# Nanobody recognition of a bacterial peptidyl-prolyl isomerase

A phenylalanine on a strand of the target, a bacterial peptidyl-prolyl cis-trans isomerase, formed the meeting point for the starting nanobody's binding loops, CDR1, CDR2 and CDR3. All structures and binding effects described here were computed and await testing in the laboratory.

Target sequence: MSVLYAAPPPALLAPAALHAQAPAVYGVEFTTTKGTFVVTVHRSWAPRGADRFYNLVRAGFYSGDEFFRVVKGFVVQFGISGYPAVSRAWQNATIKDDPVKASNTVGTITFADAGPSTRTTQVFINLGNNAANLDGQGFAPFGKVTSGMAVVQKLYGGYGEAVTQLQGEIATQGNAFLKKRFPRLDSVLRARVVRAH

Starting nanobody: QVQLVESGGGLVQPGGSLRLSCVDSRSILSIRIKNWYRQAPGKERELVAALYSPDLADYADSVKGRFTISRDNAKNTVYLQMRDLKPEDTAVYYCNLTRLEYDENAPWGQGTQVTVSS

In silico complex, binder last:
């Protein structure tokens, strides 16, 4: 059974309706092709990012997404939808920046962006201590991997940066493009909100 | 208009060396990922090197061990030191500065031609 053989969840086609405030602390369990890891989110670190991430997870955004950029010692990046219609709906659904309160250390999770106030859906997990490089650039972590960091470290990285410049193709062609061109990429099978204890 | 200016290309014999430069007139070098791409005639543009931090870089397999990316933030300049050049390195070379999302709409510069022939 594949989460990407059906139409996308209808809520994902209407980003403006997905604006619930997140709990102060919550967990997200990621089931992936390499195993399970858990992120603990601290809303106080980055409220706008934490709220966006909460809404995306609850709506099923990350299910079927591929870990399209894995650079050893730097980051694992994901959060481009496998459904082109969802990508079109979210491409301009930006949120304002959060101030940086937590540092970009190993295992922290942060939204990616293309400049000020351009965060939408893409996130990355730090695989190394990137604080000196990223904190001053305004990348504000909203959480940290608290279980299964070894799973994150095993995600397939053999394509390096080969996929990075093709993000537009991912957005317009979805997972069919990735499966054809980059068949060894790992995927999120499911992401769900869990209690933070 | 032109935000990045590449230079340092030229004609070189196999086994030779060149150092490419990319000057960023916007003074955003220190806050971006620094990339070099190349495009040979009839081929797609390909990433050659990326610099994430002073001590973390990634390279295409075809250039590992021969090319080195570096930067000088005081001069707003990124470098690509190319050694042991081969005919297959012949291409126009472009630099690009990115954050963690790739911006397909960012304009490319004119690039700098590298030609490796005997």
């Amino acid at each position: 059974m594949s989460v990407l053989y059906a139409a996308p969840p209808p809520a994902l086609l209407a980003p403006a309706a997905l604006h619930a405030q997140a709990p102060a602390v919550y967990g997200v369990e990621f089931t992936t092709t390499k195993g399970t890891f858990v992120v603990t989110v601290h809303r106080s670190w980055a409220p706008r990012g934490a709220d966006r991430f909460y809404n995306l997870v609850r709506a099923g955004f990350y299910s079927g997404d591929e870990f399209f950029r894995v650079v050893k010692g730097f980051v694992v990046q994901f959060g481009i939808s496998g459904y082109p219609a969802v990508s079109r709906a979210w491409q301009n659904a930006t949120i304002k920046d959060d101030p940086v309160k937590a540092s970009n250390t190993v295992g922290t999770i942060t939204f990616a962006d293309a400049g000020p106030s351009t965060r939408t859906t893409q996130v990355f997990i730090n695989l190394g201590n990137n604080a000196a490089n990223l904190d001053g650039q305004g990348f504000a972590p909203f959480g940290k991997v608290t279980s299964g960091m070894a799973v994150v470290q095993k995600l397939y990285g053999g394509y390096g940066e080969a996929v990075t410049q093709l993000q537009g193709e991912i957005a317009t062609q979805g997972n069919a493009f990735l499966k054809k061109r980059f068949p060894r990429l790992d995927s999120v099978l499911r992401a769900r909100v869990v209690r933070a204890h | 208009q032109v935000q990045l200016v590449e230079s340092g290309g030229g004609l070189v014999q196999p086994g030779g060396s060149l150092r490419l430069s990319c000057v960023d007139s916007r003074s955003i070098l220190s806050i971006r990922i620094k990339n070099w791409y190349r495009q040979a005639p009839g081929k797609e543009r390909e990433l050659v090197a990326a610099l994430y931090s002073p001590d973390l870089a990634d390279y295409a397999d075809s250039v590992k061990g021969r090319f080195t990316i570096s930067r000088d933030n005081a001069k707003n300049t990124v470098y690509l030191q190319m050694r042991d050049l081969k005919p297959e390195d012949t291409a126009v070379y472009y630099c690009n500065l990115t954050r963690l999302e790739y911006d397909e709409n960012a304009p490319w510069g004119q690039g700098t031609q590298v030609t490796v022939s005997s």

Numbering runs sequentially along each chain, without an antibody scheme. The phenylalanine, target Phe74, touched binder Ile33, Tyr52, Leu56 and Leu100. Nearby, CDR3 ran along the target loop from Ala112 to Gly115, while the nanobody's framework rested against target Glu161 and Gln165. Each design was made by mutating the baseline, the best nanobody up to that point, and was compared with it.

## Aspartate 58 to asparagine and leucine 100 to aspartate

Changing binder aspartate 58 to asparagine and leucine 100 to aspartate was predicted to destabilize the complex. Asp58 in CDR2 had only grazed the target, whereas Leu100 in CDR3 had occupied a pocket of target Phe74, Ala112, Phe124 and Phe139. No reliable pose emerged. A charge would plausibly suit that nonpolar pocket poorly, although the mutations were not separated.

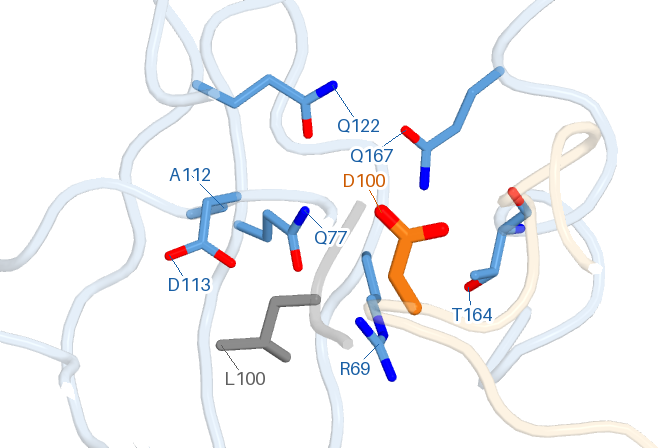
Leucine 100 to aspartate, overlaid on the earlier pose, with the old side chain gray, the new one orange and target residues including Arg69 and Gln77 blue. Only one of the repeated predictions is pictured each time, with dashes for its possible hydrogen bonds; the text follows the consensus of the predictions, so the two can differ.

## Arginine 32 to tyrosine and glutamate 101 to lysine

With binder arginine 32 changed to tyrosine and glutamate 101 to lysine, computed binding went up sharply. Position 32 in CDR1 merely brushed target Gln137 before and after. In CDR3, Lys101 kept the backbone hydrogen bond to target Asp113, but exchanged a bond to Gln122 for bonds to Thr120 and the Thr118 backbone. Replacing a negative charge beside Asp113 may have helped, though neither mutation was tested alone. Both entered the baseline.

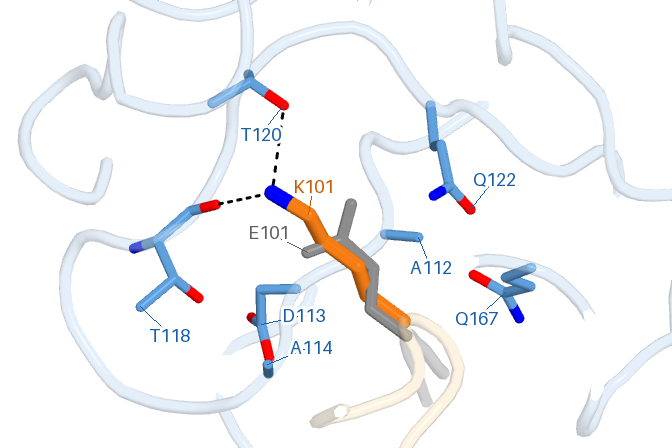
Glutamate 101 to lysine beside target Asp113, Thr118, Thr120 and Gln122.

## Leucine 56 to tryptophan

Mutating binder leucine 56 to tryptophan was predicted to destabilize the complex greatly. The CDR2 leucine had lain against target Gly73 and Phe74, but tryptophan only skimmed Gly160. The nanobody shifted, parting its Ile33 from target Phe74 and its Leu47 from target Glu161. The large indole probably could not fit where leucine had sat.

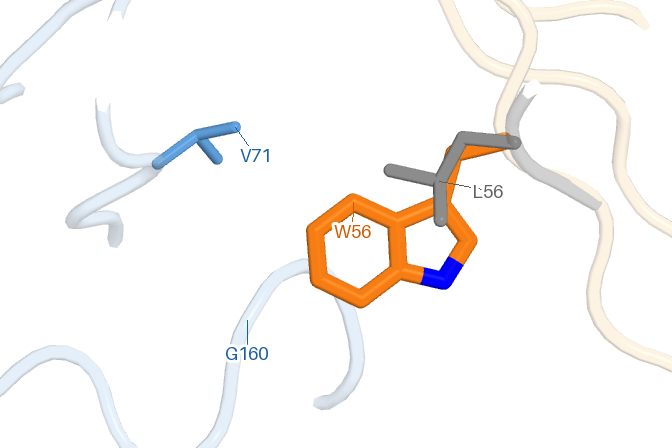
Leucine 56 to tryptophan near target Val71 and Gly160, with the old binder overlaid on the new pose.

## Arginine 99 to lysine

Changing binder arginine 99 to lysine left computed binding essentially unchanged. This CDR3 arginine had formed a salt bridge with target Asp113 and hydrogen bonds with Gln137. Lysine instead leaned on target Ala114 and bonded to its backbone, while binder Leu100 gained a backbone bond to target Gln167. These contacts may have offset the losses. The baseline kept arginine.

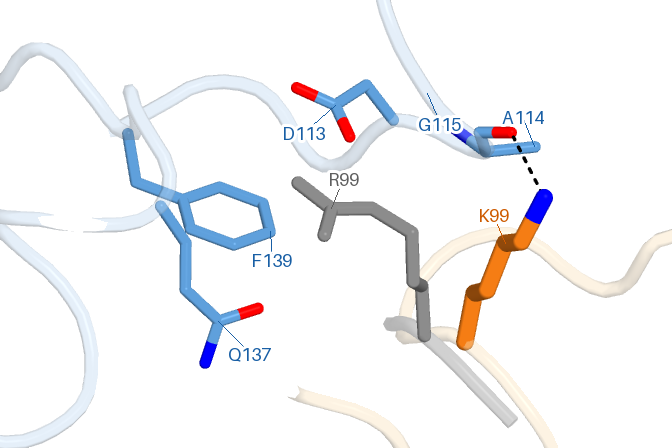
Arginine 99 to lysine beside target Asp113, Ala114 and Gln137.

## Leucine 100 to methionine

Computed binding went down on mutating binder leucine 100 to methionine. Methionine occupied the same pocket and also reached target Leu134, but the backbone hydrogen bond to Arg69 gave way to bonds with Asp113 and Gln167. A flexible chain may have matched the pocket less well than branched leucine, despite the added contacts.

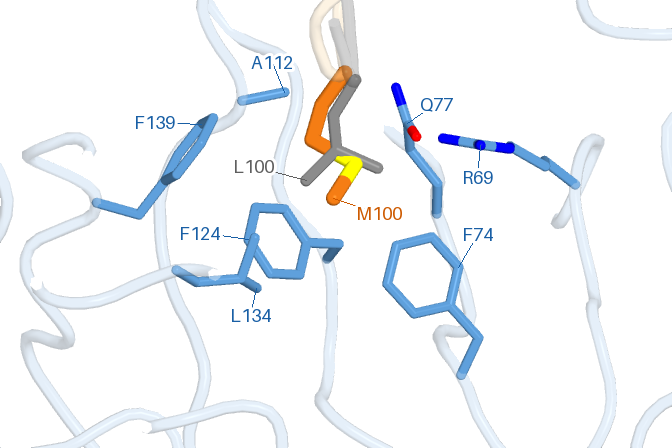
Leucine 100 to methionine among target Phe74, Phe124, Leu134 and Phe139.

## Leucine 56 to glutamine and leucine 100 to tyrosine

Together, binder leucine 56 to glutamine and leucine 100 to tyrosine were predicted to destabilize the complex severely. Both leucines had touched target Phe74, and the new design could not be placed with confidence. Polarity at position 56, a bulky phenol in the pocket, or both could have disrupted that hydrophobic cluster.

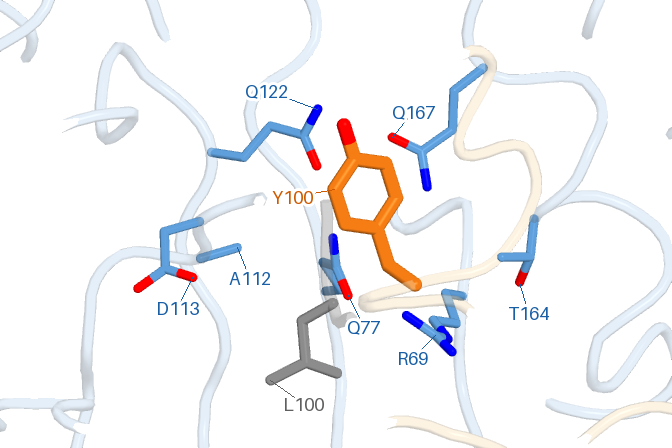
Leucine 100 to tyrosine, overlaid on the earlier pose, near target Arg69, Gln77 and Gln122.

## Isoleucine 33 to tyrosine

The binder mutation isoleucine 33 to tyrosine sent computed binding far down. The new CDR1 ring still met target Phe74 and added Leu134. Elsewhere, however, binder Leu100 lost its backbone bond to target Arg69, Leu56 left target Gly73, and Glu44 lost a salt bridge to target Arg181. The extra bulk seemed to disturb the nanobody's seating.

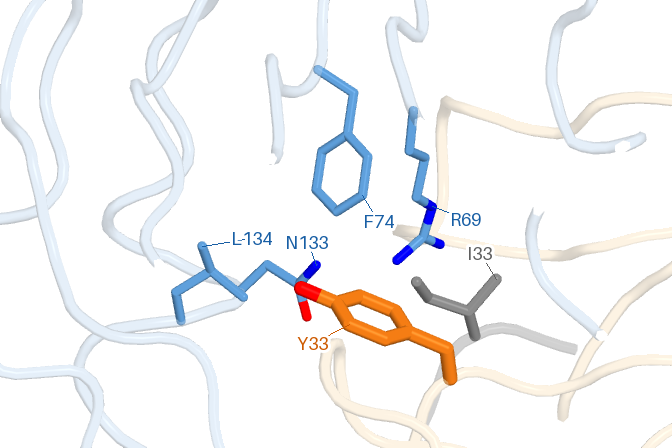
Isoleucine 33 to tyrosine near target Arg69, Phe74 and Leu134.

## Lysine 101 to threonine

Mutating binder lysine 101 to threonine was predicted to destabilize the complex. Threonine preserved the backbone pairing with target Asp113 but lost the hydrogen bonds to Thr118 and Thr120, along with the Ala112 contact. It was presumably too short to reach the oxygens available to lysine's amino group.

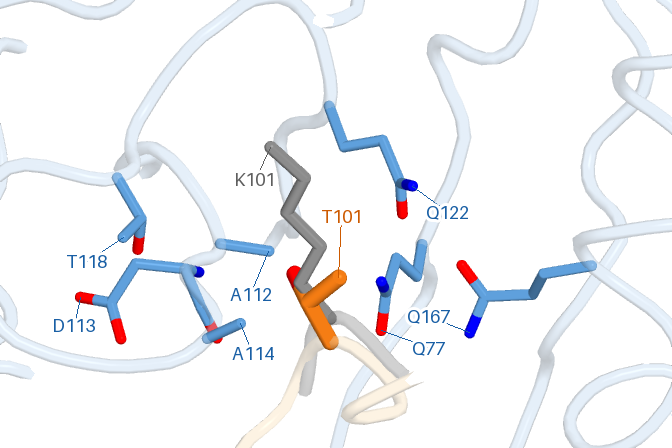
Lysine 101 to threonine beside target Ala112, Asp113 and Thr118.

## Tyrosine 102 to aspartate

Computed binding held roughly steady after binder tyrosine 102 was changed to aspartate. This CDR3 position stopped packing against target Gln165 and Gln167 but retained its backbone bond to Gln167, suggesting that the ring was dispensable. Binder Arg99 lost its salt bridge, while Ser53, Leu100 and Lys101 gained contacts that perhaps compensated. Tyrosine stayed in the baseline.

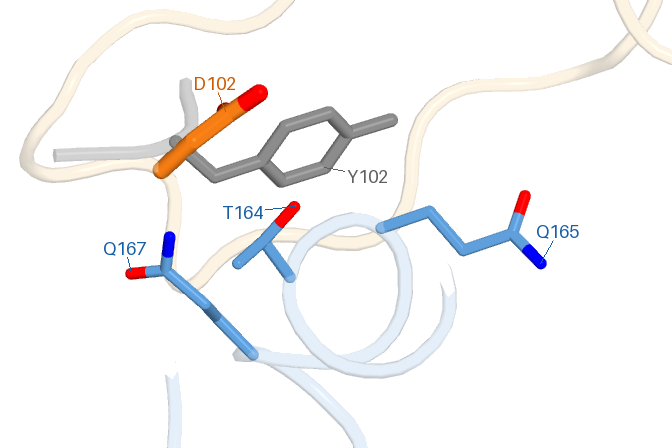
Tyrosine 102 to aspartate beside target Thr164, Gln165 and Gln167.

## Arginine 99 to valine

Changing binder arginine 99 to valine was predicted to destabilize the complex markedly. Arginine had spanned target Asp113, Gln137 and Phe139, whereas valine yielded no dependable pose. Since lysine had been tolerated, the position appeared to need length, positive charge or both.

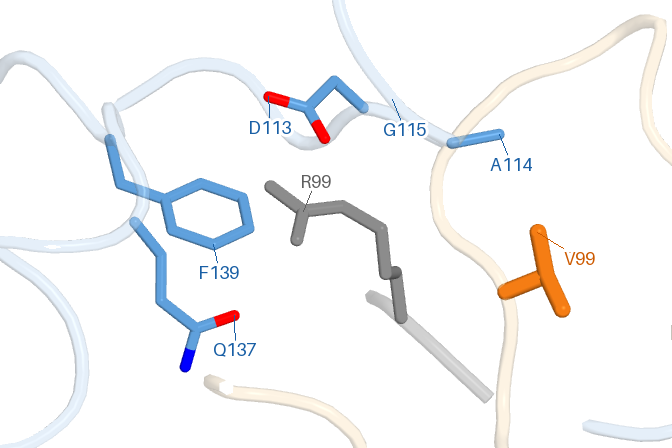
Arginine 99 to valine, overlaid on the earlier pose, near target Asp113, Gln137 and Phe139.

## Tyrosine 52 to lysine and tyrosine 102 to leucine

When binder tyrosine 52 to lysine was combined with tyrosine 102 to leucine, computed binding went down steeply. Tyr52 in CDR2 had covered target Val71, Phe74 and Glu161, and the new arrangement was too uncertain to interpret. The earlier tolerance at position 102 made loss of the Tyr52 ring the likelier cause, without proving it.

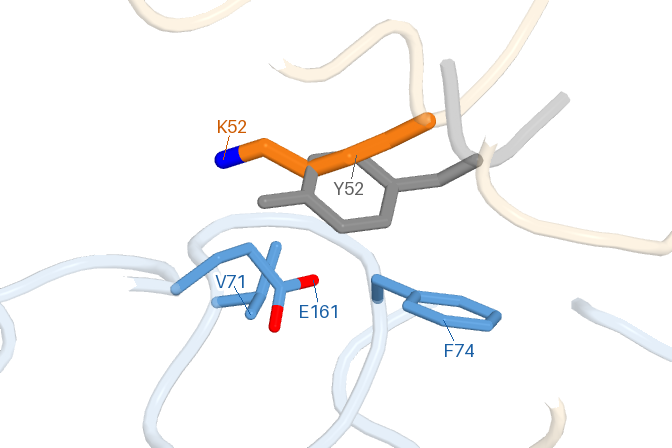
Tyrosine 52 to lysine near target Val71, Phe74 and Glu161.

## Arginine 99 to asparagine and lysine 101 to leucine

A design pairing binder arginine 99 to asparagine with lysine 101 to leucine was predicted to destabilize the complex greatly. No trustworthy pose was found. The mutations removed the positive charges flanking target Asp113, and leucine could not supply lysine's side-chain hydrogen bonds. Either change could have contributed.

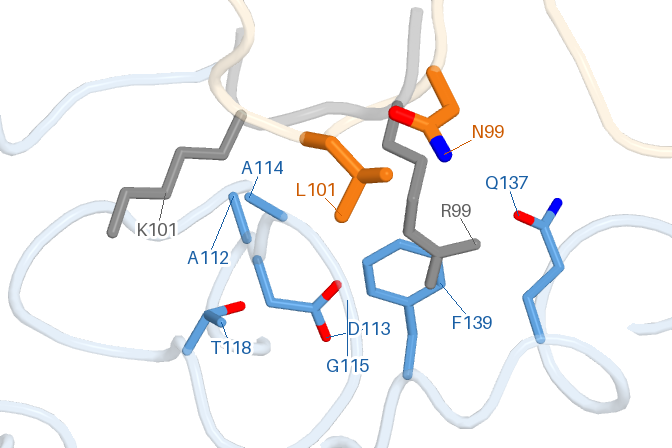
Arginine 99 to asparagine and lysine 101 to leucine near target Asp113, Thr118 and Gln137.

## Aspartate 58 to tyrosine

Mutating binder aspartate 58 to tyrosine was predicted to stabilize the complex. Aspartate had scarcely reached target Gly160, whereas tyrosine lay against both Gly160 and Glu161. The ring probably covered unused surface while removing a negative charge near the glutamate. Binder Ser53 also gained contact with target Asn133, although Leu56 left target Gly73. Tyr58 joined the baseline.

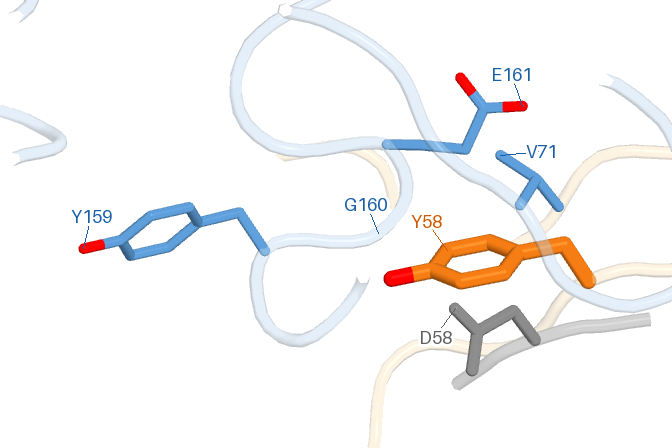
Aspartate 58 to tyrosine beside target Tyr159, Gly160 and Glu161.

## Leucine 56 to valine and leucine 100 to methionine

Computed binding went far down with binder leucine 56 changed to valine and leucine 100 to methionine. The shorter Val56 lost target Phe74 and found no lasting partner, while Met100 again lacked the bond to target Arg69. Methionine alone had cost less on the earlier baseline, suggesting that shortening position 56 added to the penalty.

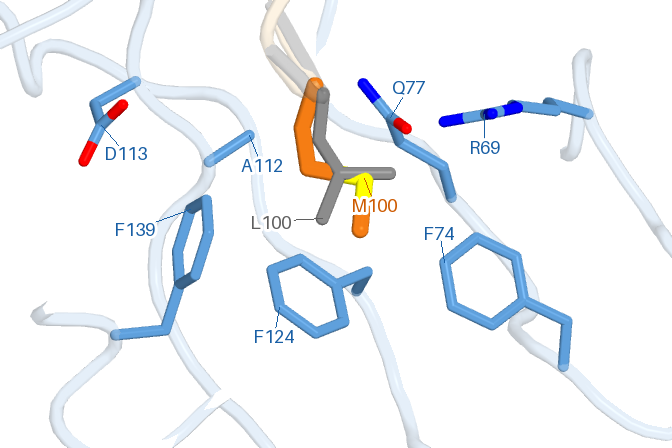
Leucine 100 to methionine near target Arg69, Phe74 and Phe124.

## Leucine 100 to tryptophan

The binder mutation leucine 100 to tryptophan was predicted to destabilize the complex strongly. The indole reached target Val75 and Leu134, but the Ala112 contact and Arg69 bond disappeared. Binder Ile33, Leu47 and Tyr52 also lost packing against target Phe74, Glu161 and Val71, respectively. The pocket apparently admitted the ring at the expense of the surrounding interface.

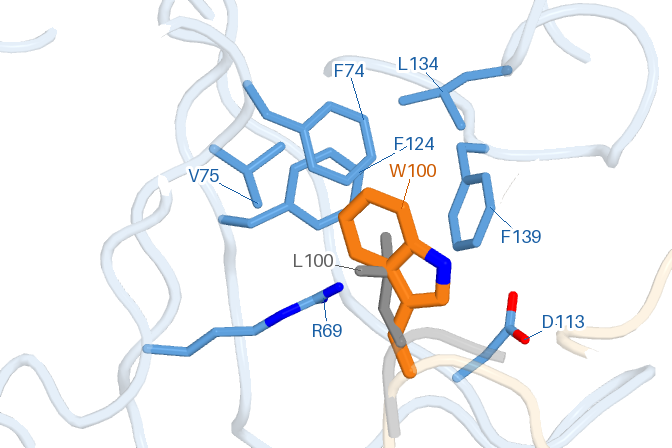
Leucine 100 to tryptophan among target Phe74, Val75, Phe124 and Leu134.

## Tyrosine 32 to arginine and leucine 100 to methionine

Returning binder tyrosine 32 to arginine while changing leucine 100 to methionine brought computed binding down. Position 32 remained at the fringe of target Gln137, and Met100 once more lost the bond to target Arg69. The decline resembled that for methionine alone, hinting that position 32 mattered comparatively little.

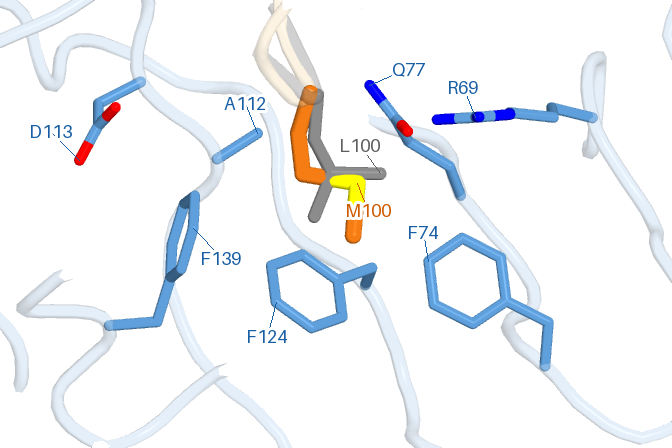
Leucine 100 to methionine near target Arg69, Ala112 and Phe139.

## Serine 53 to glutamate

Changing binder serine 53 to glutamate was predicted to destabilize the complex. Both side chains at this CDR2 position rested against target Asn133, so the contacts did not explain the result.

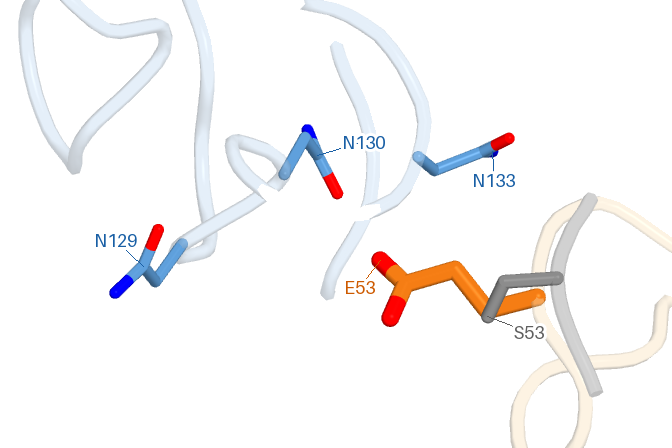
Serine 53 to glutamate beside target Asn129, Asn130 and Asn133.

## Tyrosine 52 to asparagine and arginine 99 to threonine

With binder tyrosine 52 mutated to asparagine and arginine 99 to threonine, computed binding went down sharply. Asn52 still bonded to target Glu161 but no longer covered Val71 or Phe74, and Thr99 retained only target Ala114. The nanobody shifted, and new CDR1 contacts evidently could not make up for the combined losses.

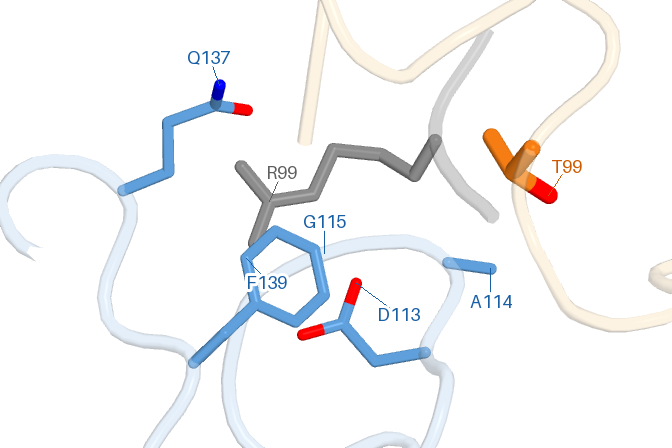
Arginine 99 to threonine near target Asp113, Ala114 and Gln137.

## The resulting design and the target's preferences

The best design carried arginine 32 to tyrosine, aspartate 58 to tyrosine and glutamate 101 to lysine. Its computed binding was far above that of the starting nanobody, and its interface was predicted with confidence.

Final nanobody: QVQLVESGGGLVQPGGSLRLSCVDSRSILSIYIKNWYRQAPGKERELVAALYSPDLAYYADSVKGRFTISRDNAKNTVYLQMRDLKPEDTAVYYCNLTRLKYDENAPWGQGTQVTVSS

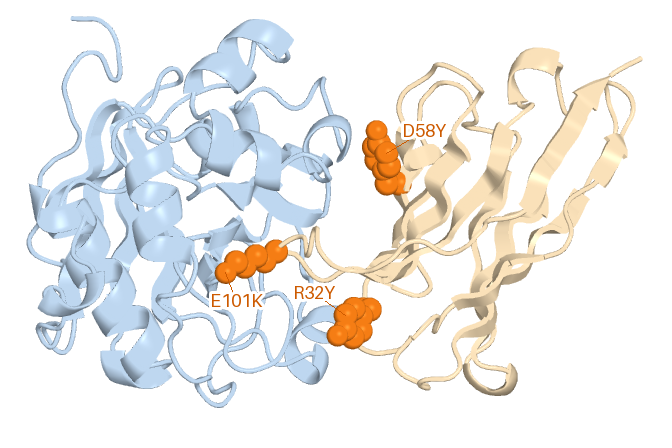
The whole final complex, with the target pale blue, the binder pale orange and side chains that differ from the start as orange spheres.

The predictions favored a CDR3 with leucine at position 100, seated in the target's phenylalanine-lined pocket with its backbone bonded to Arg69. They also favored long, positive side chains on either side, near target Asp113: arginine or lysine at 99, and lysine at 101, reaching target Thr118 and Thr120. Around target Phe74, the preferred binder residues were Ile33, Tyr52 and Leu56, with Tyr58 extending the interface over target Gly160 and Glu161. Binder positions 32 and 102 appeared more permissive.

The predictions argued against larger aromatic residues at binder positions 33, 56 and 100, methionine at 100, short side chains at 99 or 101, and glutamate at 53. Designs with paired mutations also cautioned, less conclusively, against a charge at 100, a shorter or polar residue at 56, and loss of the ring at 52. Overall, the modelled site preferred closely fitting aliphatic side chains at its center, positive charge beside Asp113, and added aromatic surface at the rim, where there was room for it.